Interviewer: The target is UPF0122 protein DWB64_02470, from Eubacteriales: MIEKKLELTLLFDFYGELLTEKQEEVMSLYLIDDYGFVEIGENLSISRQAVYDKIKKSTKMLYDYEDRLGLVKRYNERQLKLMNVVSKLESLRAYQETDGLNDIIEEVQAILSL

The starting nanobody, numbered sequentially along its chain, is: QVQLVETGGGLVQAGGSLRLSCAASGNIDDVIGIGWYRQAPGKQRELVAAIIFDRDINYADSVQGRFTISRDNAKNAVYLQMNSLTPEDTAVYFCNADDDDDDDDDDDDDYWGQGTQVTVSS

Computed backbone of the complex, before any changes:
Amino acid sequence: MIEKKLELTLLFDFYGELLTEKQEEVMSLYLIDDYGFVEIGENLSISRQAVYDKIKKSTKMLYDYEDRLGLVKRYNERQLKLMNVVSKLESLRAYQETDGLNDIIEEVQAILSL
Amino acid sequence: QVQLVETGGGLVQAGGSLRLSCAASGNIDDVIGIGWYRQAPGKQRELVAAIIFDRDINYADSVQGRFTISRDNAKNAVYLQMNSLTPEDTAVYFCNADDDDDDDDDDDDDYWGQGTQVTVSS
């Protein structure tokens, strides 16, 4: 339940720019600012019904983009693998710390932050 | 591939209550929004109540506090409990759910029931 809205927020981060400007406005208020239908409608001077319709259509488009492109899935897989690499490097450092190992760990951590 | 069938409409005196049911014949677990619209004679269809993602509920101002929407996933059904009815609630009530197909250009993207008449006498 809460998980679906958080999942949708991640999809919006990757694909939101593919939506129309009006759809992006509605979804930003809904997902980022956590506004309800009435508040969004007042903010954008559109009916509550129009807000509902835009949220439904925009959500469908975001999931369709992910079904076709898989960018979120690939991002999550890469993050997990890199986190595992960092964990292994930190374990190795605990036995035999060198300056080169610190540099490698920092570089991988910088990639994780992109 | 979803069919929606409304039941529970009828004639009721002002101040009374009715409970509308919408039975779905297909999988509605993945629908984004499901809810109720109504259309009075000579007026445009208006959204009465909706559930998005099984949790975000919104009501029209005119029914806030009197109507309650709920969903029973085990029975694949959506309900609208209507209390303190007034003659202004007289309308045909329609169940609605979004179409989860990828047909973007169709004007009939949503699933609609056939409607159930609610008449509130004074």
């Amino acid at each position: 339940m809460i998980e679906k809205k958080l999942e949708l927020t991640l999809l919006f981060d990757f694909y939101g720019e593919l939506l129309t400007e009006k759809q992006e406005e509605v979804m930003s208020l809904y997902l980022i600012d956590d506004y309800g239908f009435v508040e969004i409608g007042e903010n954008l001077s559109i009916s509550r019904q129009a807000v509902y319709d835009k949220i439904k259509k925009s959500t469908k488009m975001l999931y369709d983009y992910e079904d076709r492109l898989g960018l979120v899935k690939r991002y999550n897989e890469r993050q997990l693998k890199l986190m595992n690499v960092v964990s292994k490097l930190e374990s190795l450092r605990a036995y035999q710390e060198t300056d080169g190992l610190n540099d490698i760990i920092e570089e991988v951590q910088a990639i994780l932050s992109l | 591939q979803v069919q929606l069938v409304e039941t529970g409409g009828g004639l009721v005196q002002a101040g009374g209550s009715l409970r509308l049911s919408c039975a779905a014949s297909g999988n509605i677990d993945d629908v984004i929004g499901i809810g109720w619209y109504r259309q009075a004679p000579g007026k445009q269809r208006e959204l009465v109540a909706a559930i998005i993602f099984d949790r975000d509920i919104n009501y029209a101002d005119s029914v806030q506090g009197r109507f309650t929407i709920s969903r029973d996933n085990a029975k694949n059904a959506v309900y609208l409990q209507m209390n303190s009815l007034t003659p202004e609630d007289t309308a045909v009530y329609f169940c609605n759910a979004d179409d989860d197909d990828d047909d973007d250009d169709d004007d009939d993207d949503d699933y609609w029931g056939q409607g159930t008449q609610v008449t509130v006498s004074s």

Designer: All structures and binding outcomes here are computed, with no experiment behind them.

Interviewer: With binder phenylalanine 53 changed to leucine and arginine 55 to isoleucine, would it hold the target more firmly?

Designer: Yes, a firmer hold is predicted. Phe53 lies against target Leu8, Tyr30 and Thr59, while Leu53 meets Thr59 and Tyr63. Ile55 keeps Arg55's contact with target Met1 and adds Lys4 and Lys5. Removing a positive charge beside Lys5 may help, but these CDR2 edits aren't separated. The pose shifts, costing contacts that include binder Asp56's salt bridge to target Lys5. This design becomes the baseline.

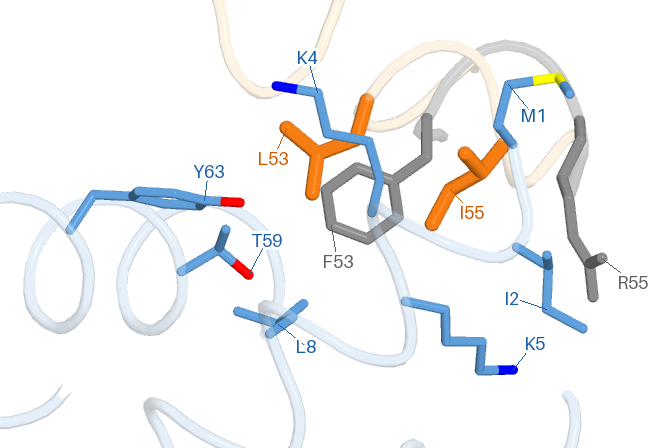
Phenylalanine 53 to leucine and arginine 55 to isoleucine, with old side chains gray, new ones orange, and target residues including Lys4, Lys5, Thr59 and Tyr63 blue. Only one of the repeated predictions is pictured each time, with dashes for its possible hydrogen bonds; a bond that most other predictions lack is treated as absent in the text.

Interviewer: Is a design with glycine 35 to threonine and aspartate 98 to asparagine a stronger binder than the baseline?

Designer: No, it is predicted to be far weaker. In the baseline, CDR1's Gly35 grazes target Tyr52, and CDR3's Asp98 has a backbone hydrogen bond with target Lys56. The variant has no reliable placement, and neither edit can be singled out.

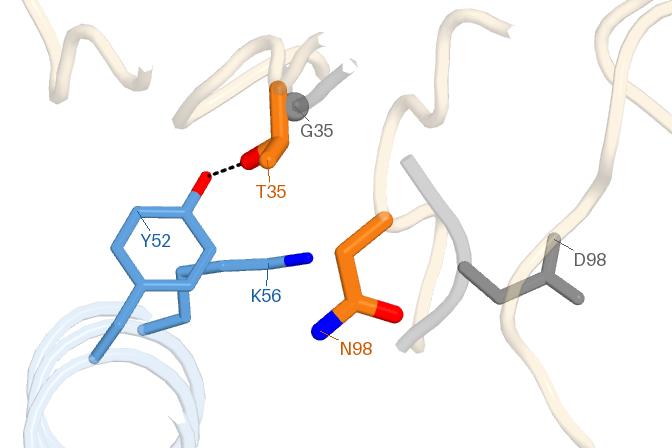
Glycine 35 to threonine and aspartate 98 to asparagine, with target Tyr52 and Lys56.

Interviewer: Might glycine 33 to methionine with aspartate 101 to isoleucine bind more poorly?

Designer: Yes, much poorer binding is expected. Binder Gly33 brushes target Tyr52 and Lys56, while binder Asp101 just reaches target Lys57. Methionine may crowd the interface, but with paired edits and no trustworthy pose, that is a guess.

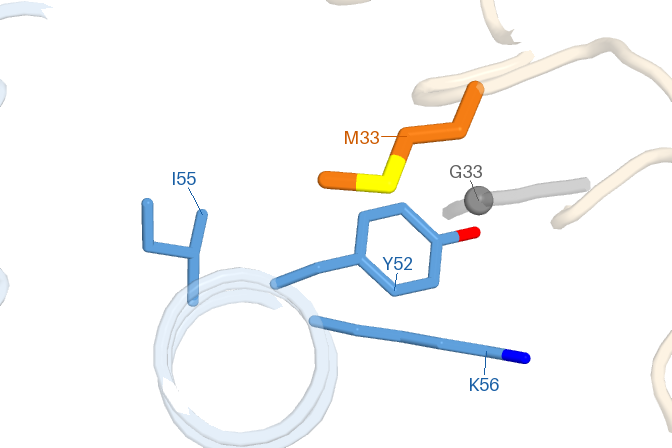
Glycine 33 to methionine, with target Tyr52, Ile55 and Lys56.

Interviewer: How does aspartate 56 to leucine look for binding?

Designer: Poor; predicted binding deteriorates sharply. Asp56 in CDR2 rests against target Tyr30 and hydrogen-bonds to it. Leucine's side chain cannot form that bond, which may be why no convincing pose emerges.

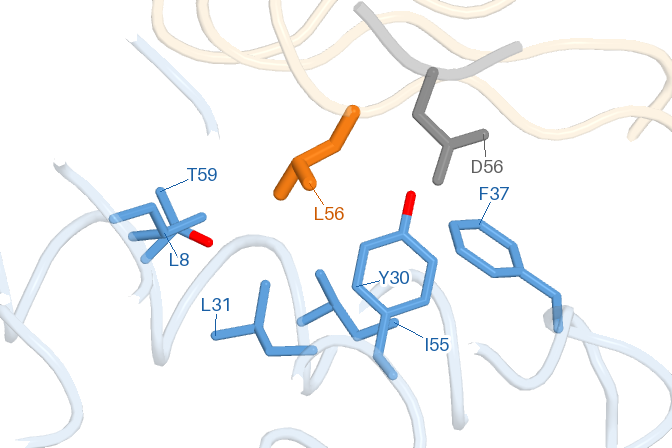
Aspartate 56 to leucine, with target residues including Tyr30 and Phe37.

Interviewer: Do isoleucine 34 to phenylalanine and tyrosine 59 to phenylalanine improve recognition of the target?

Designer: No, modelled recognition worsens. Binder Ile34's backbone hydrogen bond to target Tyr52 gives way to a faint contact, while position 59 skims target Arg48 either way. Binder Asp98 gains a salt bridge to target Lys56, but hydrogen bonds to target Arg48 and Gln49 disappear, as does binder Ile32's packing on Lys56. Extra bulk at 34 may disturb the fit.

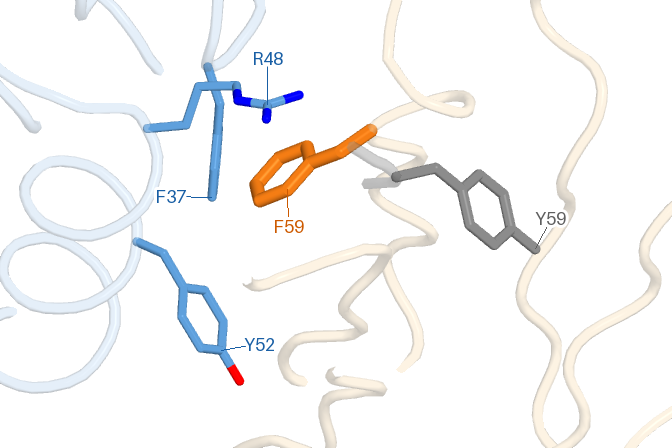
Tyrosine 59 to phenylalanine, with target Phe37, Arg48 and Tyr52.

Interviewer: Do glycine 35 to phenylalanine and aspartate 101 to tyrosine make the association less stable?

Designer: Yes, it is predicted to be far less stable. Large rings replace residues that only graze target Tyr52 and Lys57, respectively. Crowding is plausible, but the pose is too uncertain to show it.

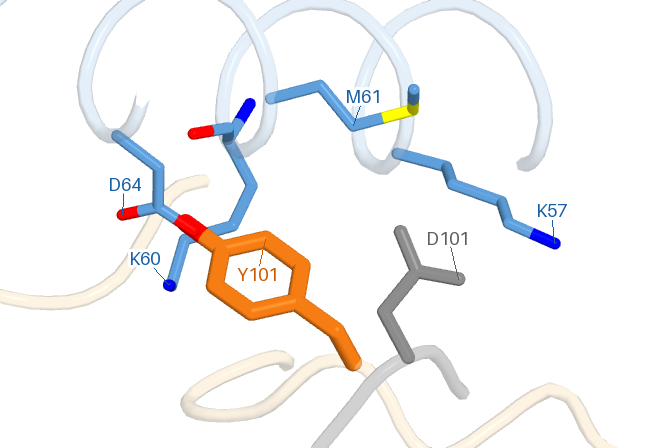
Aspartate 101 to tyrosine, with the variant laid onto the earlier design's pose near target Lys57, Lys60, Met61 and Asp64.

Interviewer: With aspartate 56 to methionine, would the binder hold on more firmly?

Designer: No, much less firmly, by prediction. Again there is no dependable pose. Flexible methionine fares as badly as branched leucine, suggesting that hydrophobic packing cannot replace aspartate's polar interaction with target Tyr30.

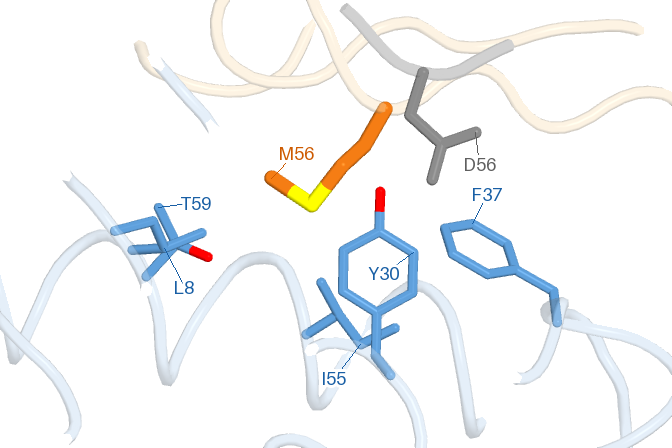
Aspartate 56 to methionine, with target residues including Tyr30 and Phe37.

Interviewer: Is the design with isoleucine 32 to leucine and aspartate 102 to glutamate a stronger binder?

Designer: No, it is computed to be weaker. Ile32 in CDR1 nestles against target Lys56, Thr59 and Lys60, whereas binder Asp102 has no consistent partner. Isoleucine's shape may therefore matter, though the edits come together and the variant cannot be placed with confidence.

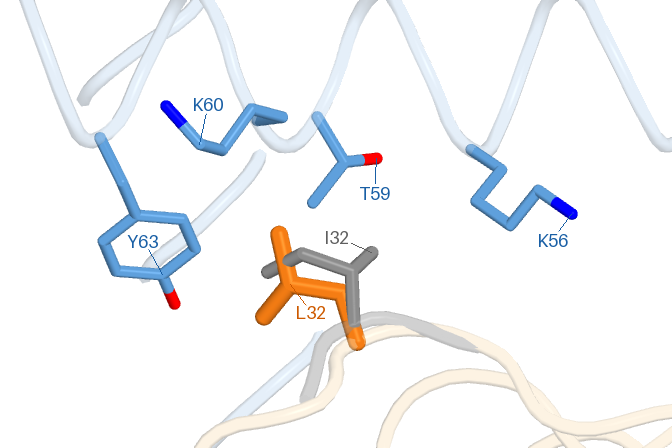
Isoleucine 32 to leucine, with target Lys56, Thr59, Lys60 and Tyr63.

Interviewer: Might glycine 35 to aspartate with asparagine 58 to isoleucine bind more poorly?

Designer: Yes, poorer binding is expected. Binder Asn58 touches target Phe37 and hydrogen-bonds to target Arg48, and the variant has no settled pose to compare. Threonine, phenylalanine and aspartate at 35 all accompany setbacks, hinting at little room beside target Tyr52, though each comes with another edit.

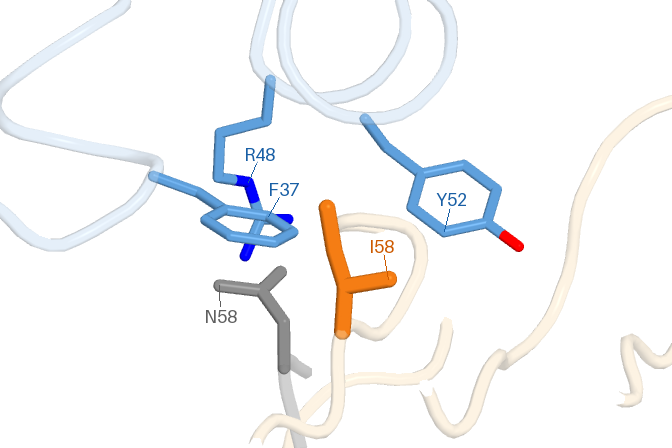
Asparagine 58 to isoleucine, with target Phe37, Arg48 and Tyr52.

Interviewer: How does asparagine 58 to tyrosine look?

Designer: Promising: predicted binding improves. This CDR2 position trades its hydrogen bond for packing across target Phe37, Arg48, Gln49 and Tyr52, a partly aromatic surface that probably suits a broad side chain. The pose shifts, bringing binder Ile52 against target Lys56 and giving up backbone hydrogen bonds to target Tyr52 and Arg48. Tyr58 joins the baseline.

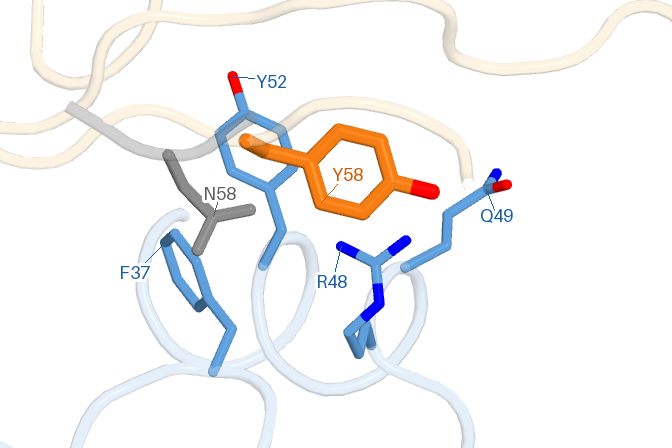
Asparagine 58 to tyrosine, with target Phe37, Arg48, Gln49 and Tyr52.

Interviewer: Do glycine 33 to alanine and tyrosine 58 to leucine improve recognition?

Designer: No, predicted recognition is about the same. Leu58 covers the same target residues as tyrosine, and Ala33 settles against target Tyr52 and Lys56. Binder Asp98 gains salt bridges to target Lys56 and Lys60, while binder Asp110 loses its bridge to Lys56. Coverage at 58 may matter more than aromaticity, unless alanine is compensating. The baseline stays.

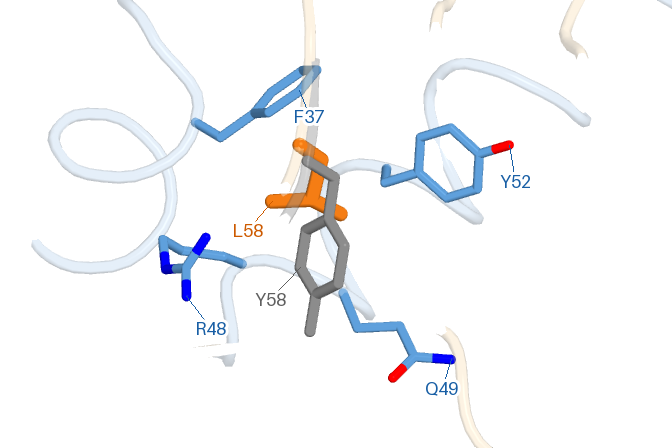
Tyrosine 58 to leucine, with target Phe37, Arg48, Gln49 and Tyr52.

Interviewer: Do isoleucine 52 to phenylalanine and aspartate 100 to arginine make the association less stable?

Designer: No, the modelled association becomes more stable. Binder Phe52 keeps isoleucine's contacts with target Tyr52, Ile55 and Lys56, and extends to Tyr30 and Thr59. In CDR3, where Asp100 has no regular partner, Arg100 forms a salt bridge with target Glu7 and leans on target Tyr63. Fuller packing and charge pairing could each contribute, and both edits enter the baseline.

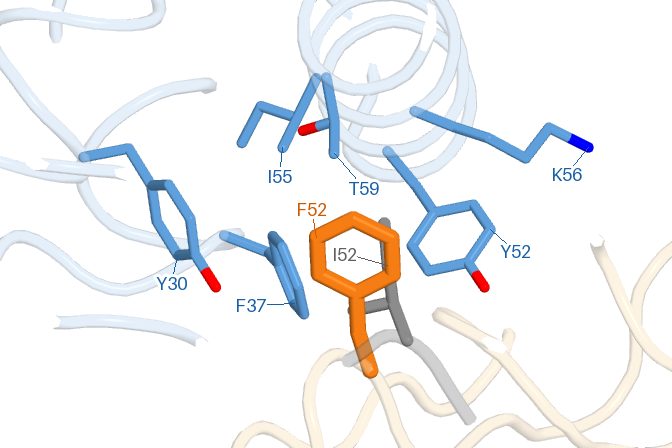
Isoleucine 52 to phenylalanine, with target residues including Tyr30, Tyr52, Ile55, Lys56 and Thr59.

Interviewer: With aspartate 54 to glycine and isoleucine 57 to threonine, would the binder hold on more firmly?

Designer: No, it is expected to hold about as firmly as before. Glycine gives up Asp54's packing and salt bridge with target Lys4, suggesting these are dispensable. Position 57 only brushes target Phe37 in either form. Neither edit is kept.

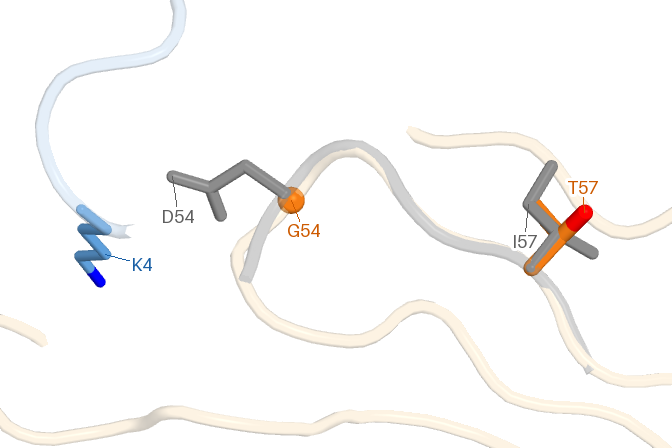
Aspartate 54 to glycine and isoleucine 57 to threonine, with target Lys4.

Interviewer: Does isoleucine 57 to threonine alone give a stronger binder?

Designer: No, it is predicted to be equivalent, and the baseline stands. Contact with target Phe37 stays marginal. That makes it unlikely that threonine hides a large cost from Gly54 in the previous design.

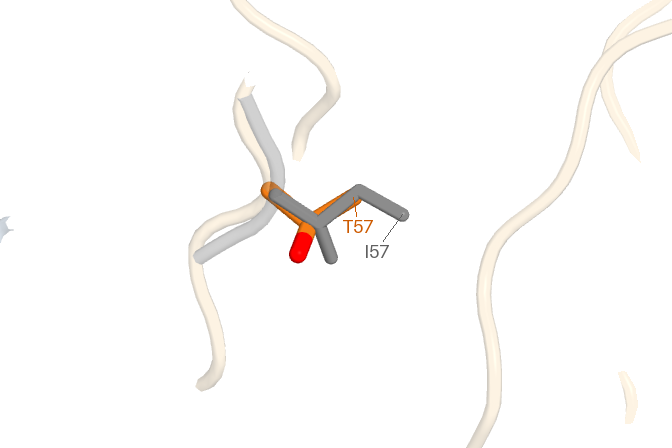
Isoleucine 57 to threonine, with no target residue close enough to draw.

Interviewer: Might isoleucine 57 to threonine with aspartate 101 to asparagine bind more poorly?

Designer: No, similar binding is expected. Thr57 still skims target Phe37. Asn101 removes a negative charge near target Asp67, and binder Ile55 gains contact with target Met1. The contacts don't explain why this brings no benefit. The baseline is unchanged.

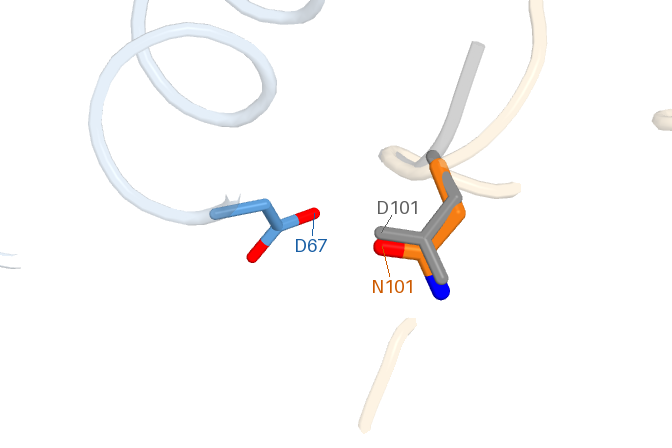
Aspartate 101 to asparagine, with target Asp67.

Interviewer: How does aspartate 107 to proline look?

Designer: Unremarkable, with predicted binding essentially unchanged. Neither residue makes lasting contact with the target, and this part of CDR3 apparently tolerates proline's rigidity. The edit is not carried forward.

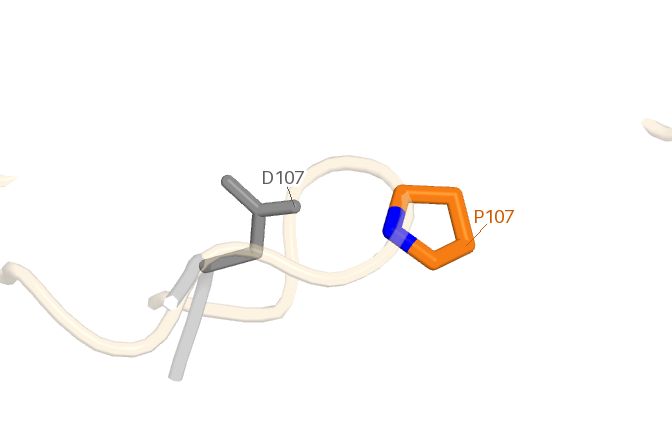
Aspartate 107 to proline, with the old binder laid onto the new pose and no target residue close enough to draw.

Interviewer: Which design is best overall?

Designer: The one carrying phenylalanine 53 to leucine, arginine 55 to isoleucine, asparagine 58 to tyrosine, isoleucine 52 to phenylalanine and aspartate 100 to arginine. Its interface is confidently modelled, and its predicted binding is far better than the starting design's.

Its sequence is: QVQLVETGGGLVQAGGSLRLSCAASGNIDDVIGIGWYRQAPGKQRELVAAIFLDIDIYYADSVQGRFTISRDNAKNAVYLQMNSLTPEDTAVYFCNADDRDDDDDDDDDDYWGQGTQVTVSS

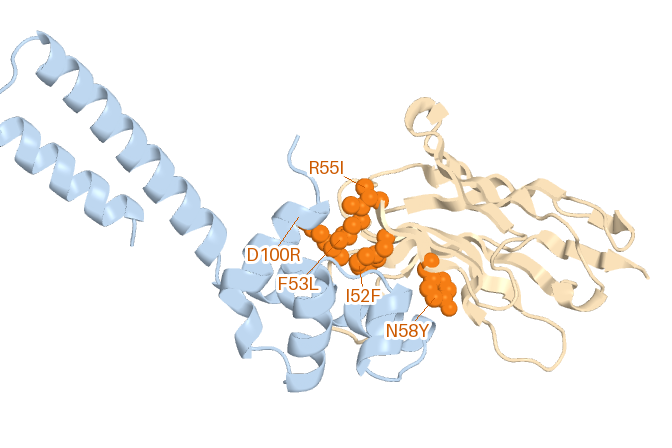
The whole final complex, with the target pale blue, the binder pale orange and side chains that differ from the start as orange spheres.

Interviewer: What does this target want from a binder?

Designer: The predictions favor broad CDR2 packing against its helices. The clearest case is tyrosine at binder position 58, covering target Phe37, Arg48, Gln49 and Tyr52, though leucine does comparably alongside binder Ala33. Paired edits support phenylalanine at 52, reaching target Tyr30 and Thr59, and leucine at 53 with uncharged isoleucine at 55, near the target's N-terminal lysines.

They also favor well-placed polar partners. Binder Asp56 hydrogen-bonds to target Tyr30 and, in the best design, forms a salt bridge with target Lys5. Binder Arg100 pairs with target Glu7, while binder Asp61, Asp98 and Asp110 meet target Arg48, Lys56 and Lys60, respectively. Binder positions 54, 57 and 107 appear forgiving.

Above all, the predictions argue against hydrophobic replacements for binder Asp56. More tentatively, since those edits come in pairs, they favor keeping the binder's Ile32, Ile34 and Gly35 and avoiding a large side chain at 33.